Side-chain replacements in a minibinder against a TfoX C-terminal domain-containing protein

The target is a TfoX C-terminal domain-containing protein from Companilactobacillus, possibly a single domain of it.

Target sequence: MKDVGDEFDIEKLTDLPNIGKVLNEQLSKINVTDVATLKELGSQKAYLKLKSLKAPDRFYCIQMLYSLEGAIQGVPYTKLSSEKKTELLDFFRKNK

The site combines a target loop, K54 to C61, with neighboring helical residues including I62, Q63, Y66, K85, L89 and R93. It offers hydrophobic side chains, exposed backbone and positive charges. The binder is a three-helix protein of 64 residues.

Starting binder sequence: QTDEEMAERKTLAELRRILRELRGFLRGMQRDVRRGEATEDELEAQEDTFNEYMRVYRRKKAAQ

Co-folded model of the target and the binder:
């Protein structure tokens, strides 16, 4: 496993699946700028912090929560387990 | 409601762009359900988000 360290060992968020330019920019606004920070925060807390920005040009939906979790796991969100998707969907509905 | 509150803060132009994006996600998830990669319950959650933004859009457009 690659350690997080100096500039050569730091994994950038845009190297992860499911994270493009827009999501990366939004994550930087909540001070999440590298893979280790996102993994420590987790998909659920990241989602809530993103929603709290109330960005005028953005929306938040179940697909975004799946995308964050997939990025943390290093897989496309379609490869998330059914158990994880159920957990995230329950979370999403309780935090609408 | 959080989705309603967020949609209420948007302009008509912003809502139109957001709805276009949400429709794309919705079509993608419909495809995922057909492939067995998503459930109808997940699709319902995505539909609920789309419908809330659409409801607000229609109300604002009618008030214009």

Nothing here is measured; all structures and effects on binding are predictions. Each variant is made from and compared with the working design, the best so far, and only improvements are carried forward.

We begin with E44->Q/T49->L in binder helix 3, where E44 grazes target R93 and T49 rests on target C61. The pair reduces predicted affinity. Both new residues keep those contacts, but binder K10 loses its hydrogen bond to the target R58 backbone, and binder F25 leaves target C61. The larger leucine may shift the fit, though the lost negative charge could also matter.

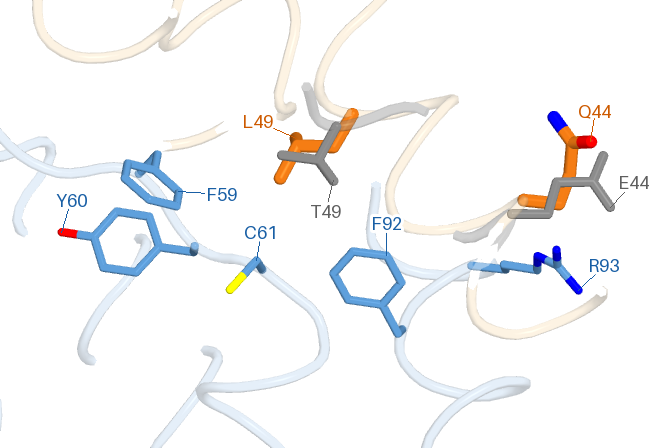
E44->Q/T49->L near target C61 and R93, with old side chains gray, new ones orange and target residues blue. The close-ups each come from a single predicted structure, whose polar contacts are dashed; the text follows the consensus of the predictions, so the two can differ.

M29->H changes a helix 2 methionine that brushes target I62 and Q63. Predicted binding is weakened relative to the working design. The histidine hydrogen-bonds to target Q63 and lies against target Y66, so the contacts alone do not explain the loss. Taking a polar ring out of water may cost more than the new bond repays.

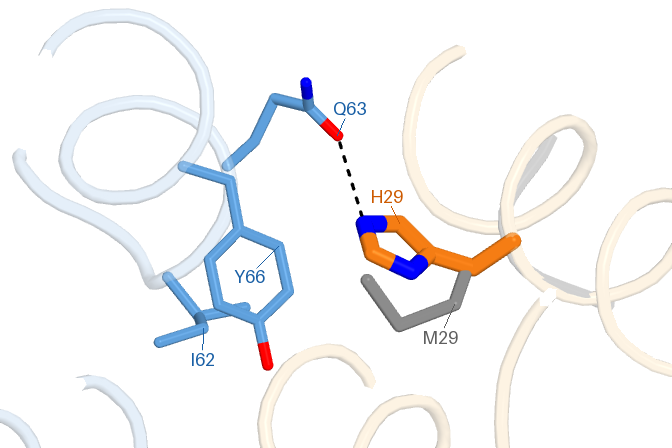
M29->H beside target I62, Q63 and Y66.

In E42->L/Q46->M, the original glutamate touches and hydrogen-bonds to target Y66, while the glutamine lies against target C61 and I62. These replacements compromise predicted affinity. L42 meets target I62, Y66 and Y77 but cannot make the hydrogen bond, and M46 keeps the glutamine's partners. Binder D41 also loses its salt bridge to target R93. Lost polar interactions may outweigh the added hydrophobic contact.

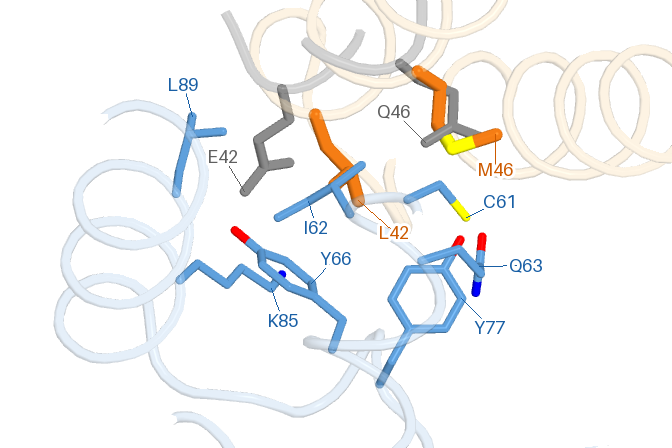
E42->L/Q46->M near target C61, I62, Y66 and Y77.

M6->Y/K10->L alters a methionine resting on target Y60 and a loop lysine that hydrogen-bonds to the backbone of target A55, P56 and R58. The modelled interaction suffers. L10 only touches target P56, while Y6 contacts target K54 and Y60 and takes over the bonds to A55 and R58. Lysine's charged amine may suit this backbone better than a tyrosine hydroxyl, but the two replacements cannot be separated here.

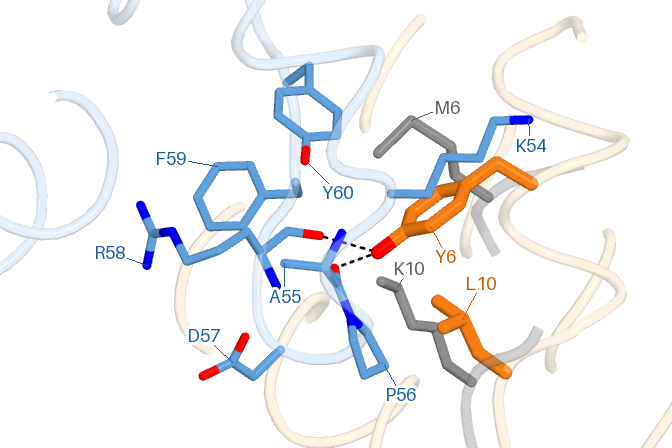
M6->Y/K10->L along the target loop from K54 to Y60.

E14->Q removes a charge from a helix 2 residue that skims target P56. Predicted affinity increases, and this variant becomes the working design. Q14 only brushes target P56 and D57, so no firm new contact accounts for the gain. A neutral amide plausibly avoids repulsion from the acidic D57.

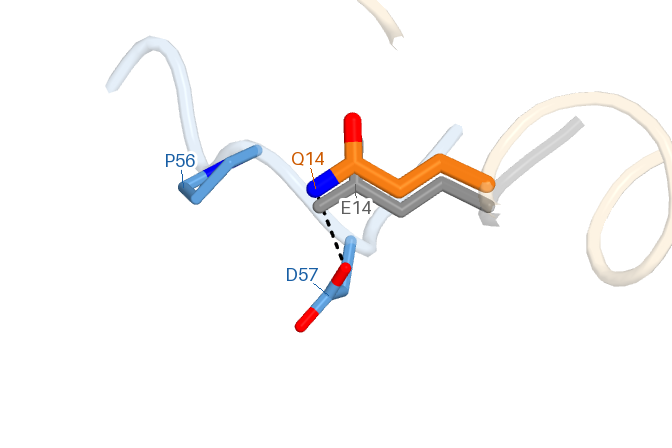
E14->Q beside target P56 and D57.

D41->E lengthens a helix 3 acid that touches target L89 and holds target R93 through a salt bridge and a backbone hydrogen bond. The predicted outcome is no real change in binding, so D41 stays. E41 loses the hydrogen bond but keeps the salt bridge and lies against both target residues, suggesting that either acid serves.

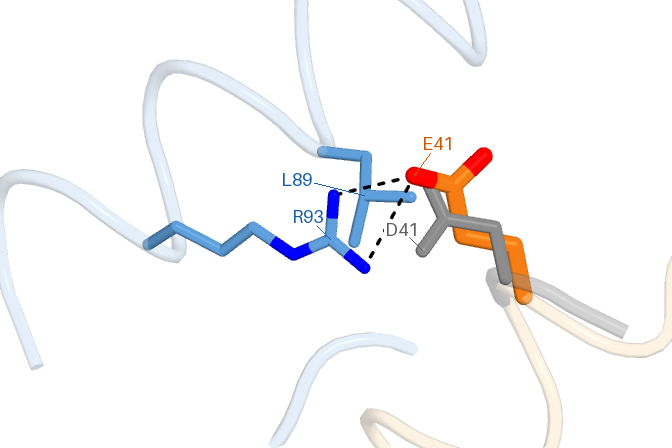
D41->E with target L89 and R93.

I18->T replaces a helix 2 isoleucine that sits against target F59. The replacement is predicted to be neutral for affinity. Threonine still reaches the ring, probably because it retains a branched shape and a methyl group.

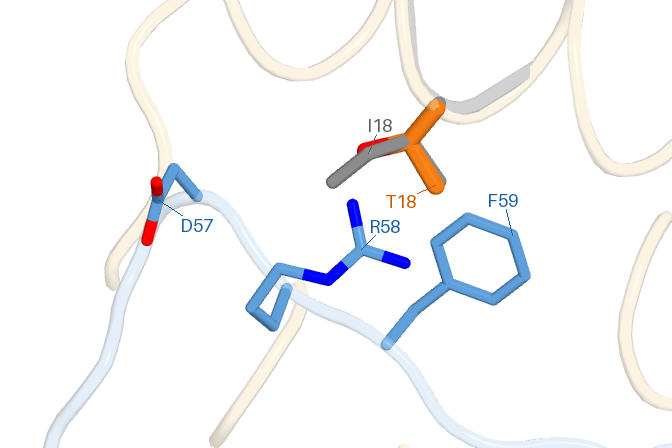
I18->T near target D57, R58 and F59.

A45->Y changes a helix 3 alanine lying against target F92. Computed binding is greatly weakened, and no reliable bound arrangement emerges. The likely reason is that space suited to a methyl group cannot hold an aromatic ring.

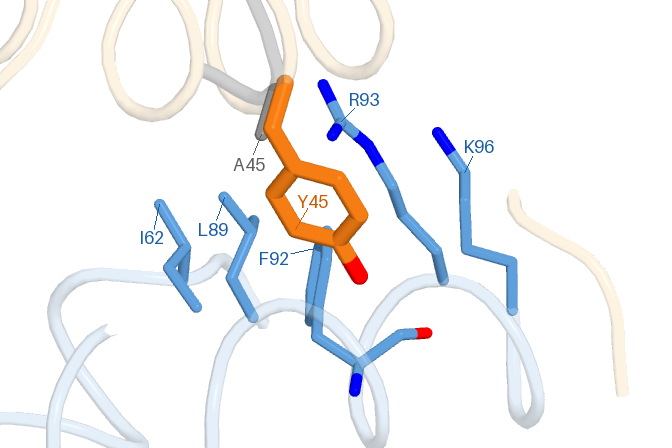
A45->Y laid onto the earlier design's pose, near target I62, L89 and F92.

F25->I replaces a helix 2 ring that contacts target F59, C61 and Q63. It boosts predicted affinity and enters the working design. I25 keeps target F59 and Q63, while binder E42 trades its hydrogen bond to target Y66 for a salt bridge to target K85. The smaller hydrophobic side chain may let the helices settle more favorably.

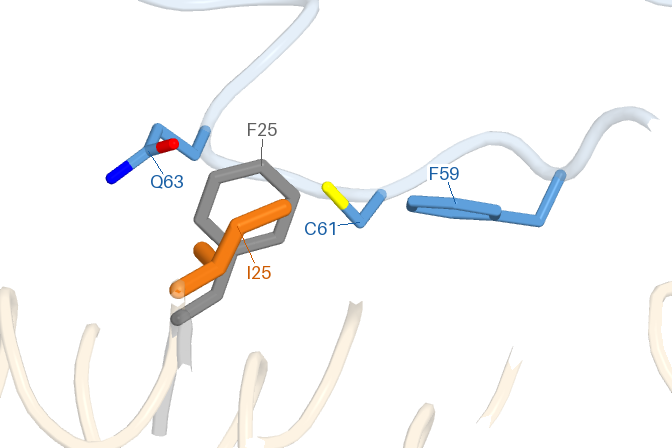
F25->I beside target F59, C61 and Q63.

E44->D shortens the acid that grazes target R93. The modelled interaction is essentially unaffected. Aspartate stays equally peripheral and carries the same charge, which probably explains the tolerance.

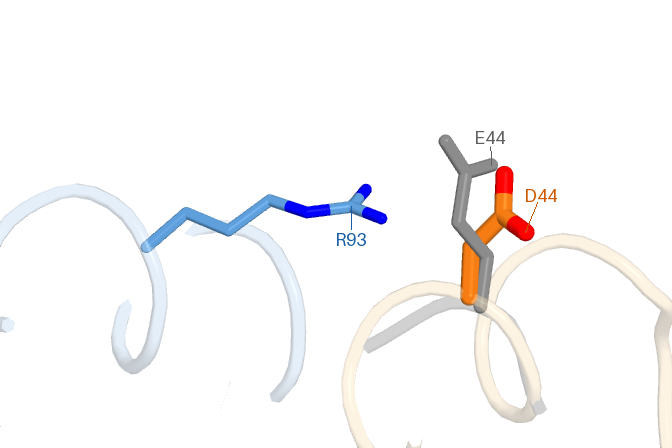
E44->D near target R93.

E42->W replaces the glutamate now touching target Y66 and salt-bridged to target K85. Predicted affinity decreases sharply, and the binder cannot be placed with confidence. Tryptophan cannot form the salt bridge, and its bulk probably crowds the site.

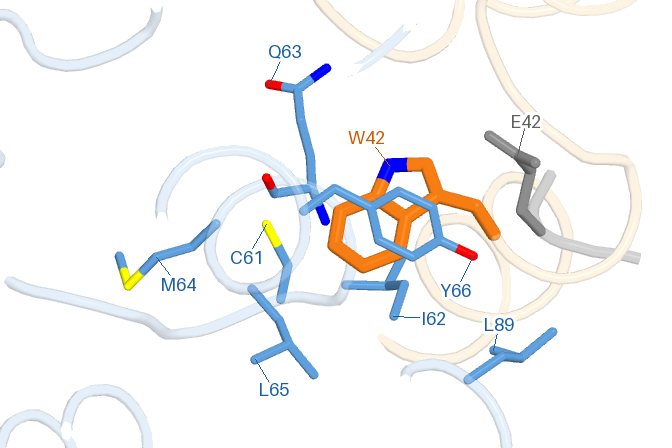
E42->W laid onto the earlier design's pose, near target I62, L65, Y66 and L89.

In D3->E/E37->T, the aspartate starts in a salt bridge with target K51, and the loop glutamate bonds to target K85 through its own backbone. The predicted result is little change in binding. E3 moves onto target Y60, perhaps offsetting the lost salt bridge. T37 keeps the hydrogen bond, as one might expect of a backbone interaction.

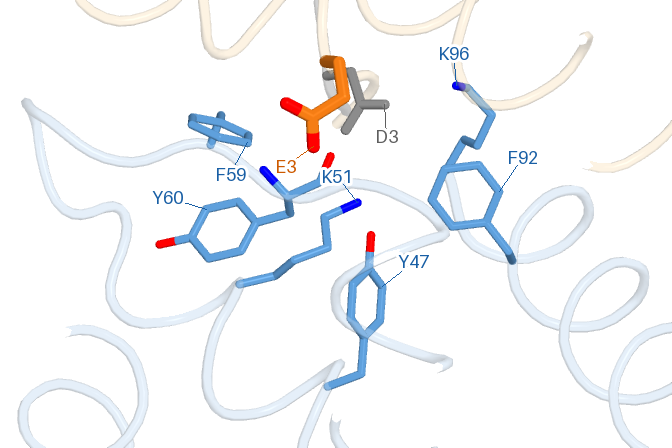
D3->E near target K51, Y60 and K96.

Q1->S/E52->M alters the terminal glutamine, which touches target K54 and bonds through its backbone to target K51, and a helix 3 glutamate salt-bridged to target K96. The pair enhances predicted affinity, and both replacements join the working design. S1 rests on target K96, while M52 has no persistent target partner. Binder D3, M6 and Q14 gain contacts with target K96, K54 and P56, respectively. The binder's amino-terminal region may sit better, but neither replacement can take the credit alone.

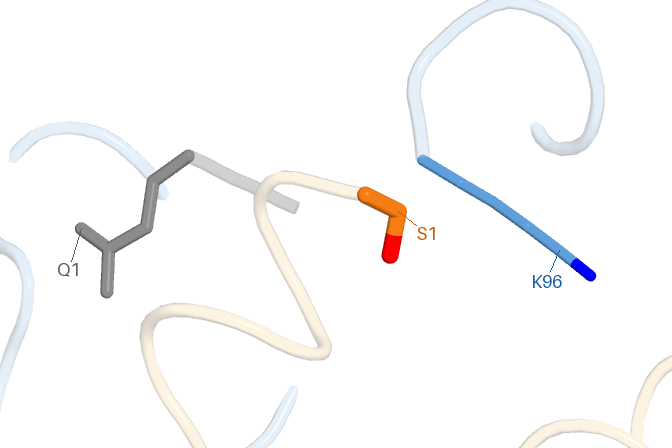
Q1->S near target K96, with the old binder laid onto the new pose.

T2->N changes a helix 1 threonine that brushes target K96. Predicted binding is about unchanged relative to the working design. Asparagine only skims target K51 and K96, suggesting that this side chain now contributes little.

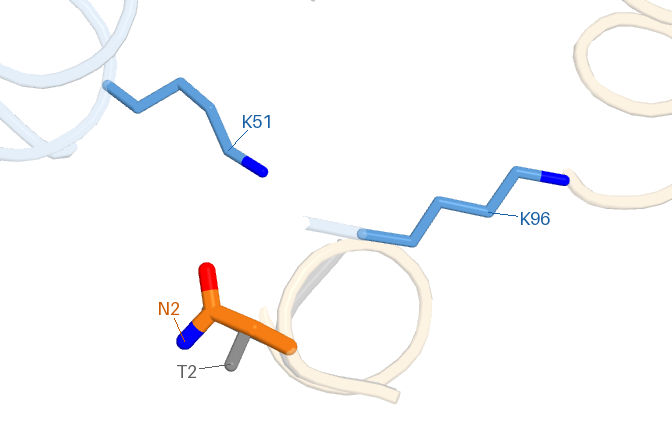
T2->N near target K51 and K96.

I25->F/T49->S replaces the isoleucine against target F59 and Q63 and a threonine now lightly touching target Y60, C61 and F92. The pair compromises predicted affinity. Both positions keep their partners, and hydrogen bonds even appear elsewhere, so the contacts do not explain the loss. The earlier result at position 25 points toward phenylalanine, although serine may contribute.

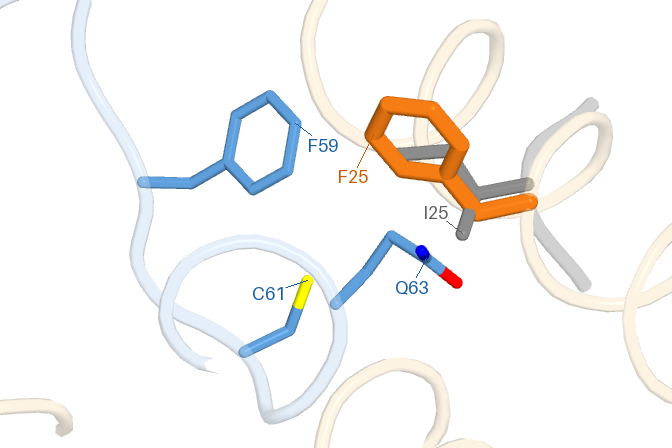
I25->F beside target F59, C61 and Q63.

D41->E/E42->D exchanges the acids paired with target R93 and K85, respectively. The computed interaction is largely unaffected. Both salt bridges survive, and D42 hydrogen-bonds to target Y66. Charge seems to matter more here than exact length.

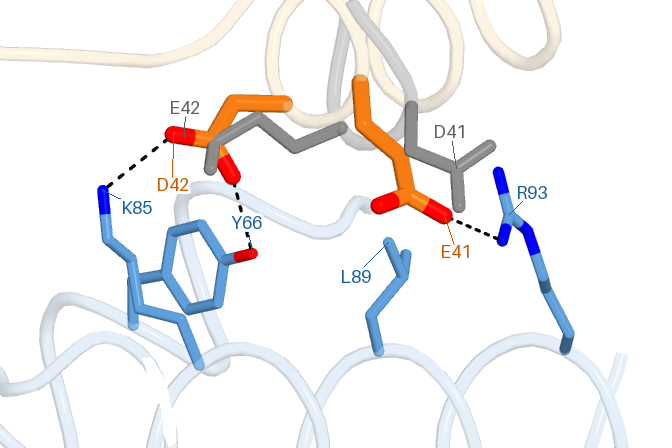
D41->E/E42->D with target Y66, K85, L89 and R93.

M6->S shortens the helix 1 residue lying against target K54 and Y60. Predicted affinity is maintained. Serine makes no lasting target contact, so the methionine's packing appears dispensable.

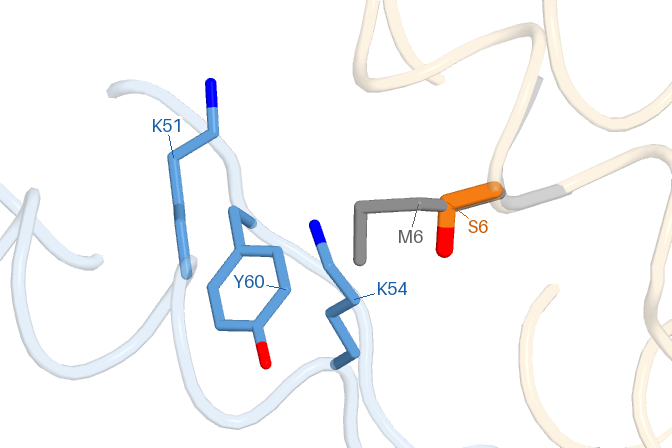
M6->S near target K51, K54 and Y60.

L22->W enlarges a helix 2 residue nestled against target F59 and C61. The outcome is a large predicted loss of binding, with no dependable model of the complex. The indole probably cannot fit where leucine meets the target loop.

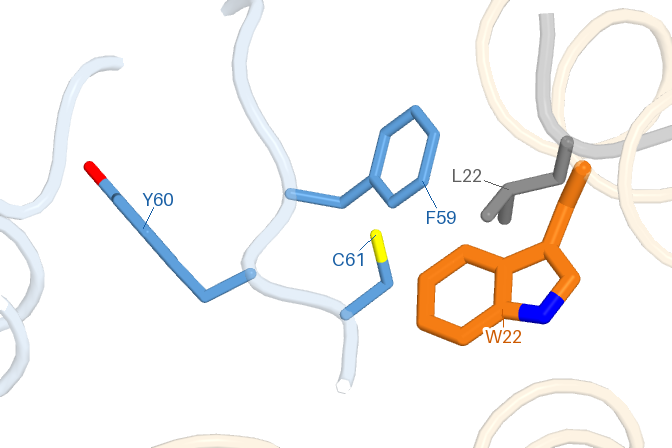
L22->W laid onto the earlier design's pose, near target F59, Y60 and C61.

The best design overall carries Q1->S/E14->Q/F25->I/E52->M. It is predicted to bind far better than the start, with a confidently modelled interface.

Final binder sequence: STDEEMAERKTLAQLRRILRELRGILRGMQRDVRRGEATEDELEAQEDTFNMYMRVYRRKKAAQ

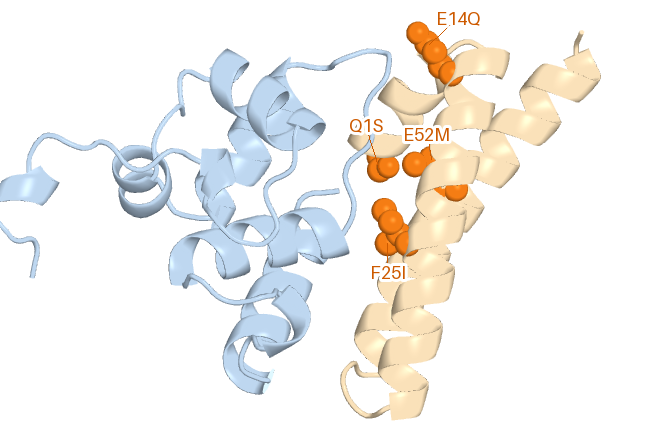
The final complex, with the target pale blue, the binder pale orange and side chains that differ from the start as orange spheres.

The predictions favor a binder that surrounds target F59 with I18, E21, L22, I25 and Y53. Medium-sized aliphatic side chains suit binder positions 22 and 25, while 18 tolerates threonine. Nearby, binder E21 pairs with target R58, and binder K10 bonds to the target loop's backbone. Keeping binder K10, Q46 and T49 looks prudent, although each is changed only as part of a pair.

On helix 3, the predictions favor acids of either length at binder positions 41 and 42, facing target R93 and K85, and a small residue at 45. They prefer neutral glutamine to glutamate at binder position 14, near target D57, and favor binder S1 and M52 in combination. They argue against histidine at binder position 29 and, most strongly, against large aromatic side chains at 22, 42 and 45.